The target is a hydrolase from the Terrabacteria group, possibly a single domain of the protein.

Target sequence: MDGRLPTGLRAVVFDVGETLVDESRMWAELAREAGTTPFALMGMLGALIERDEDHRHVWQRLGASAPAAMPPVSRDDLYPDALDCLRAARAAGFVVGIAGNQPAATAAGLRSLGFGVDFVASSAEWQVSKPSPVFFERVVRASGVRPHEVLYVGDRLDNDVLPARAAGLRAAFLRRGPWGHIHASRPEASAADVWLNSLDELAEQFADTDEDRTSYR

Starting nanobody, numbered sequentially along the chain: QVQLQESGGGLVQAGGSLTLSCAVSGLNLDLYVIGWFRQAPGKEREFVAAIRGLSGRTYYTDSVKGRFTISRDNAKNTVFLQMNSLKPEDTAVYYCAASVHLGGITDGWEEYVAYWGQGTQVTVSS

Computed backbone of the complex, before any changes:
Amino acid sequence: MDGRLPTGLRAVVFDVGETLVDESRMWAELAREAGTTPFALMGMLGALIERDEDHRHVWQRLGASAPAAMPPVSRDDLYPDALDCLRAARAAGFVVGIAGNQPAATAAGLRSLGFGVDFVASSAEWQVSKPSPVFFERVVRASGVRPHEVLYVGDRLDNDVLPARAAGLRAAFLRRGPWGHIHASRPEASAADVWLNSLDELAEQFADTDEDRTSYR
Amino acid sequence: QVQLQESGGGLVQAGGSLTLSCAVSGLNLDLYVIGWFRQAPGKEREFVAAIRGLSGRTYYTDSVKGRFTISRDNAKNTVFLQMNSLKPEDTAVYYCAASVHLGGITDGWEEYVAYWGQGTQVTVSS
């Protein structure tokens, strides 16, 4: 699979869950709050994802009540490659953003971690969520560039890759977490411009392109 | 500009067949799920069938399984609904729908529909 970045990119915008943030701890806490085990929860969640069912039905399928809220993100929840990739994108001269379907508190928490990105946003703050085309219009507006100059990086075909491409953005499909692994075998994965197993792979490509981006003064 | 244009509706006797067409312009079918909803007089709109872009995976509501077949022709940018063994209960306005969302196709997908057609009337006489 071709791992080279599309030409003409000027901005890179990252999803949060299973892209920058390993959600394992947060789902384990939700399982305990609901009176079930993380193993049972993740098994049922995977089955719903495979069947293209609404994953929010997982609680009903387990005979549990849905928890009231997602736990807050902690610094220890970051994937090991997340910070290095954000730094590599900045060093290569991209506008760098973080935007996903998240409560406002998650965006505030990410800002406080001091990544040094150009913007952090949440669906709650924008009052619009993926896969709405309006969400991706807001991503483009926040980036200050044209749609085809934005690479959106996410782990889901249905919320990240397909809707970003439909909105005229470029898309990187990160094949990790339950959606990333299950969606990796779907023909719709071919809609991405870049296919990744890790953010380290993406970071390596930013280093390869920084000379092209520094030619303009 | 996105446009979904239905055709092929009409009057048919019970047990008969019709083929509905949805001609799509302004979007890439490979990125979209295209589907059909129907609304009978005095009833809520309900899901009928859908087909995924690249995979071609199909979905049907239980009441039409084995009788209706959804398909697509990428060269014509068109999605078809072949309706066989029609019953008076199939009488409705049929709407073409498009979304990029893959989750909940048979349950709750209507919430994610980005584009709707104008509808085509199907009437099944007893």

All structures and outcomes described here are computed, and none has been measured in an experiment.

The first design, R57G+V100L+E111L, is predicted to impair binding relative to the starting nanobody. It removes a positive charge from CDR2, and in CDR3 it enlarges a hydrophobic residue and removes a negative charge. Neither sequence can be placed reliably on the target, so no contacts explain the difference. The starting nanobody remains the parent.

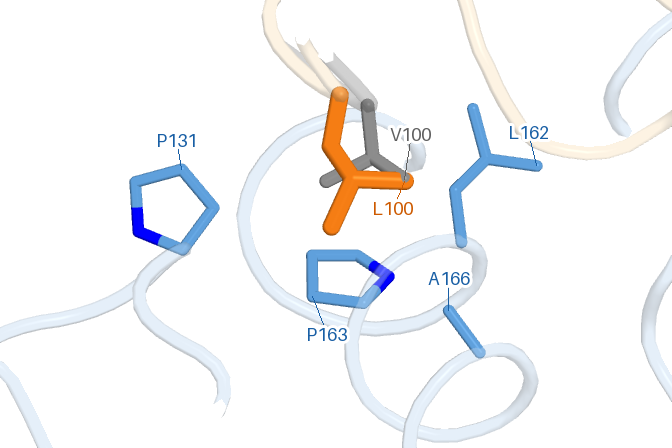
V100L near target P131, L162, P163 and A166, with the old side chain in gray, the new one in orange and target residues in blue. These views use one predicted model apiece and draw its polar contacts as dashes; the description keeps to bonds found in a majority of the models.

Y32F+S55M+L102K, with one mutation in each CDR, is a poorer predicted binder. It removes two hydroxyl groups and puts a charge in place of a CDR3 leucine. The binding mode is again uncertain and the cause cannot be assigned, so the parent is unchanged.

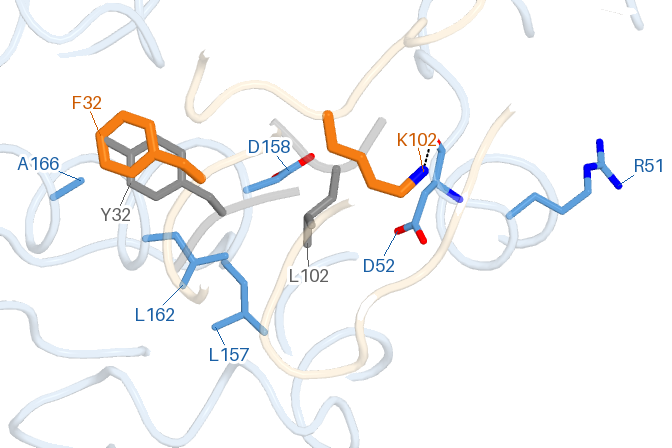
L102K and Y32F with target R51, D52, L157, D158, L162 and A166.

With Y32F+L102F+W109N, predicted affinity increases, and a well-defined complex emerges. Binder F32 rests against target A166, while F102 lies among target D52, L157, D158, L162, H183 and E188. N109 only grazes target R56. An aromatic ring that can cover both leucines and the neighboring polar side chains is a plausible anchor, although the three mutations cannot be credited separately. This design becomes the parent.

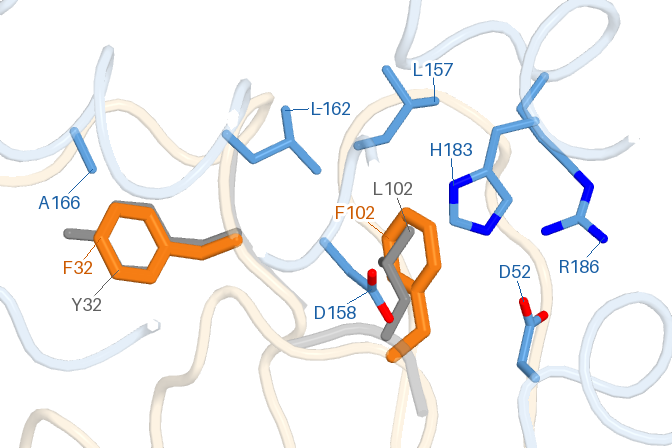
L102F and Y32F with target D52, L157, D158, L162, A166 and H183.

S55K in CDR2 brings a large predicted loss. In the parent, S55 sits against target P187 and hydrogen-bonds to target E188 through both its backbone and its side chain. With lysine, the complex is no longer modelled with confidence. Although its charge complements glutamate, lysine is probably too long to reproduce the close fit of serine. S55 is retained.

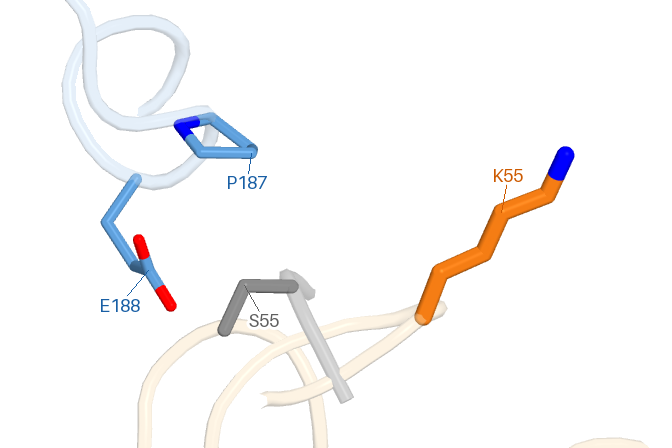
S55K laid onto the parent's pose, beside target P187 and E188.

Predicted affinity increases sharply with H101R in CDR3. Histidine only packs against target P131 and D158. Arginine preserves that packing and adds a salt bridge to D158, along with hydrogen bonds to the D158 backbone and to target N159. Its guanidinium group can engage several acceptors at once, which apparently outweighs the nearby positive charge of target R156.

Neighboring binder residues also adjust. The G103 backbone now bonds to target D158, and G104 takes over its backbone bond to target D52. R52 replaces F102 in packing against target E188, and D107 stops packing against target H57. H101R is carried forward.

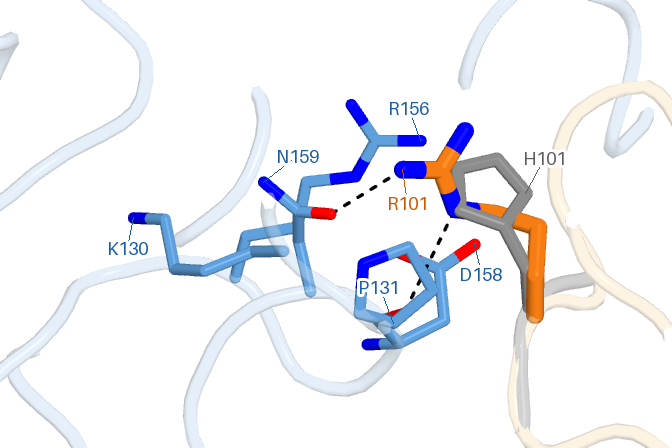
H101R with target K130, P131, R156, D158 and N159.

F102Y+G104V+D107R, all in CDR3, is expected to hurt binding severely. In the parent, F102 packs into the site around target L157 and L162, G104 pairs with the target D52 backbone, and D107 hydrogen-bonds to target H57. The variant has no dependable placement. Arginine at 107 could relieve repulsion from target D54, but any such benefit is hidden within a combination that also enlarges the ring and restricts a glycine backbone. The parent stands.

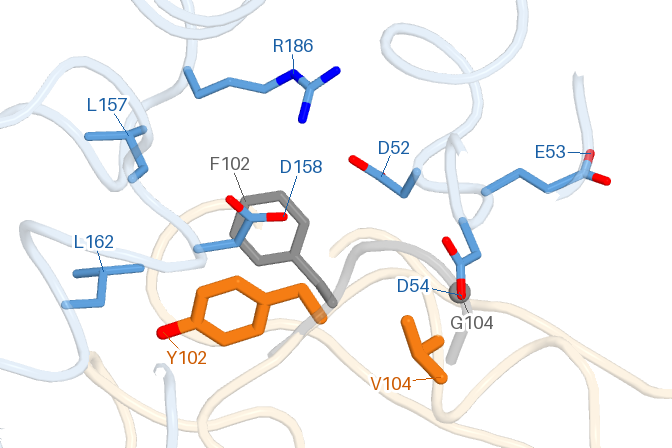
F102Y and G104V with target D52, E53, D54, L157, D158 and L162.

For Y112W in CDR3, predicted affinity decreases. Both rings lie against target P131, and the variant adds packing of binder D107 on target H57 and binder A114 on target P133. However, R101 loses its salt bridge and its hydrogen bond to the backbone of target D158. The larger ring may displace the arginine, at a cost the extra packing does not repay. Y112 stays.

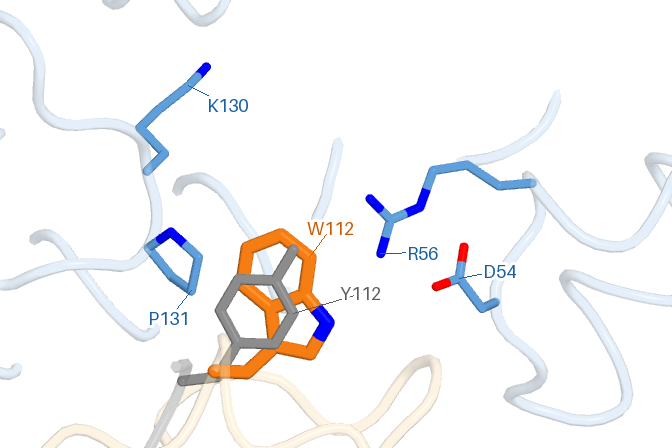
Y112W with target D54, R56, K130 and P131.

F102Y alone is predicted to impair binding greatly. The parent's phenylalanine contacts target D52, L157, D158, L162 and H183, and its backbone bonds to D158, whereas the tyrosine variant yields no reliable complex. The site seems to lack room or a suitable partner for the added hydroxyl. This mutation could by itself account for the predicted loss with F102Y+G104V+D107R, leaving the other two unresolved. F102 is kept.

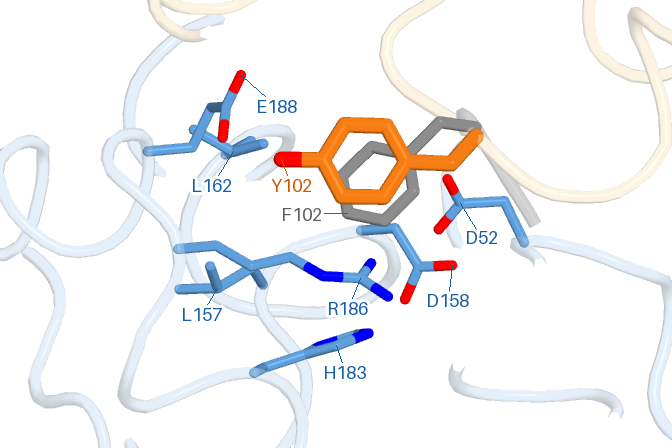
F102Y with target D52, L157, D158, L162, H183 and E188.

R101K gives a much poorer predicted binder. Lysine still touches target P131, bonds to N159 and lies near R156, but it makes none of arginine's contacts with D158. The backbone bonds from binder G103 and G104 also disappear, while F102 regains contact with target E188. Positive charge alone appears insufficient without the reach and multiple donors of arginine, and the mutation is discarded.

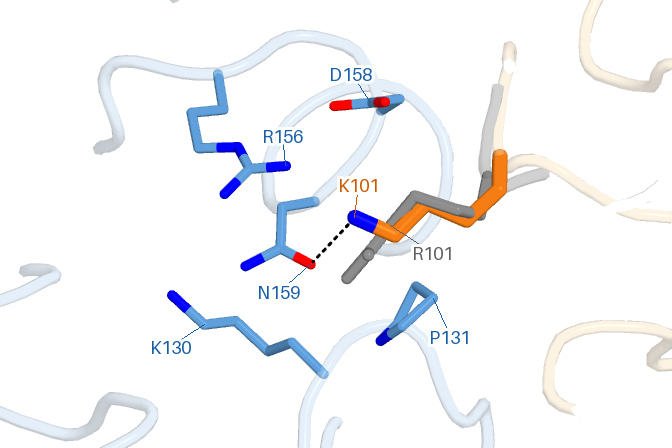
R101K with target K130, P131, R156, D158 and N159.

A steep predicted loss accompanies R101L. Leucine can supply neither the salt bridge to target D158 nor the side-chain hydrogen bonds of arginine, and the nanobody's position becomes uncertain. A purely hydrophobic residue seems poorly matched to this polar patch, so the parent is unchanged.

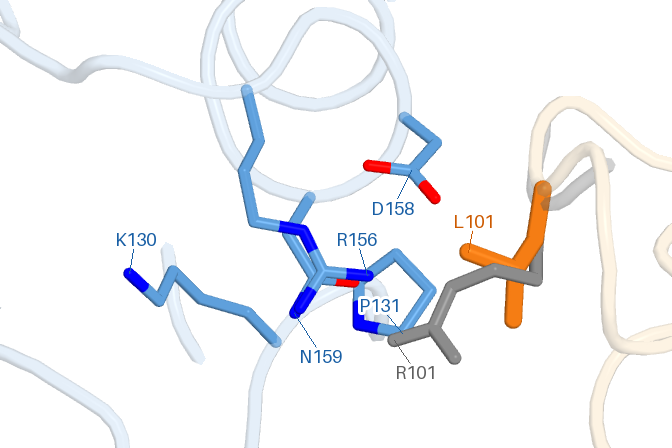
R101L beside target P131, R156, D158 and N159.

R101Y is also expected to hurt binding substantially. Tyrosine packs against target P131 and D158 and hydrogen-bonds to R156, removing the like-charge pairing. It nevertheless gives up the salt bridge and the bonds to N159 and the D158 backbone. Binder G103, G104 and D107 lose hydrogen bonds too, although F102 picks up target E188. As with histidine and lysine, the G103 and G104 bonds are absent, suggesting that arginine helps set the loop's shape. R101 remains.

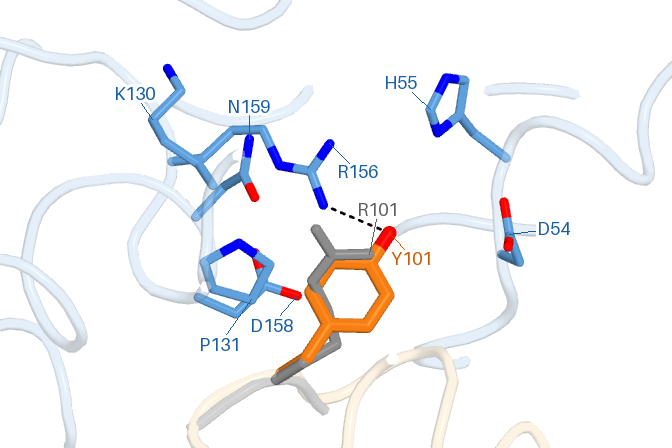
R101Y with target K130, P131, R156, D158 and N159.

V100T in CDR3 is predicted to improve binding. Valine packs against target P131, L162 and P163. Threonine, similar in shape, keeps the latter two contacts and adds a hydrogen bond to the target D158 backbone. Binder R101 gives up its own bond to that backbone and its P131 contact but keeps the salt bridge, while A114 gains contact with target P133. The hydroxyl probably suits this boundary between hydrophobic side chains and exposed backbone. This design becomes the parent.

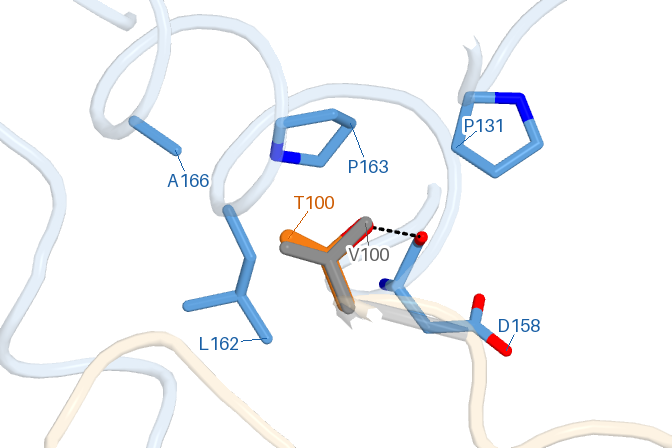
V100T with target P131, D158, L162, P163 and A166.

L54I in CDR2 leaves predicted affinity essentially unchanged. Both isomers lie against target P187 and E188, so this contact appears tolerant of where the side chain branches. The parent keeps L54.

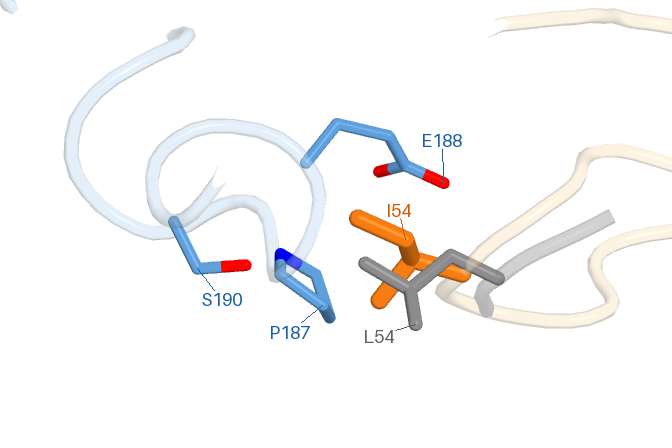
L54I with target P187, E188 and S190.

With T100L+R101L+F102L, predicted affinity decreases markedly, and no credible binding mode remains. The three leucines remove the threonine hydrogen bond, the arginine salt bridge and the phenylalanine ring, all of which engage target D158. R101L alone had a similar effect in the previous parent, so the other two contributions are unknown. The mutations are not adopted.

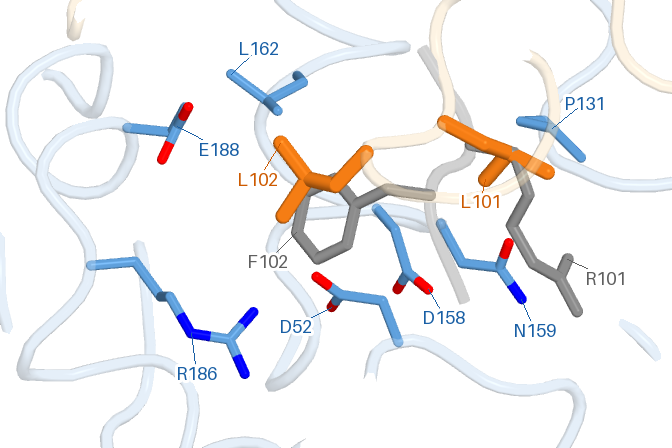
F102L and R101L with target D52, P131, D158, N159, L162 and E188.

The best design overall carries Y32F+V100T+H101R+F102 in place of L102, together with W109N. It has a confidently modelled interface and is a far better predicted binder than the starting nanobody.

Final sequence: QVQLQESGGGLVQAGGSLTLSCAVSGLNLDLFVIGWFRQAPGKEREFVAAIRGLSGRTYYTDSVKGRFTISRDNAKNTVFLQMNSLKPEDTAVYYCAASTRFGGITDGNEEYVAYWGQGTQVTVSS

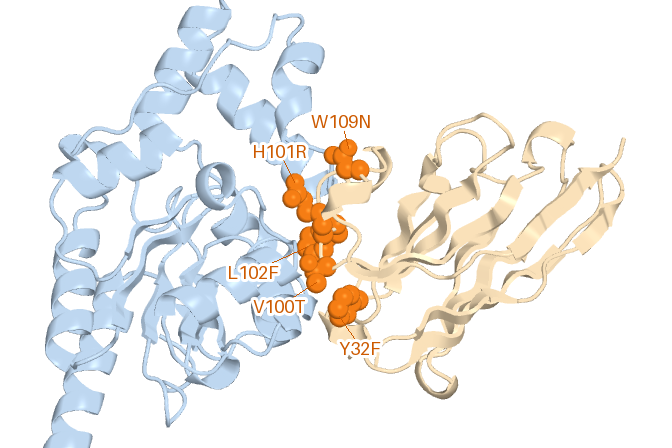
The final complex, with the target in pale blue, the binder in pale orange and side chains that differ from the start as orange spheres.

The predictions favor a CDR3 organized around target D158. Binder position 100 prefers threonine to valine, combining a bond to the D158 backbone with packing on target L162 and P163. Position 101 needs arginine to pair with D158 and bond to N159. Position 102 favors phenylalanine against target D52, D158 and H183. G103 and G104 add backbone bonds to D158 and D52, and Y112 covers target P131.

CDR2 supplies a second patch, where S55 bonds to target E188 and either leucine or isoleucine at 54 rests on target P187. Binder R52, R57 and Y59 engage target D52, and L31 and F32 in CDR1 cover target A166, although none of these was varied alone. The predictions argue against lysine at 55, histidine, lysine, leucine or tyrosine at 101, tyrosine at 102 and tryptophan at 112. Closely fitted hydrogen bonds appear to matter more on this surface than added bulk or charge alone.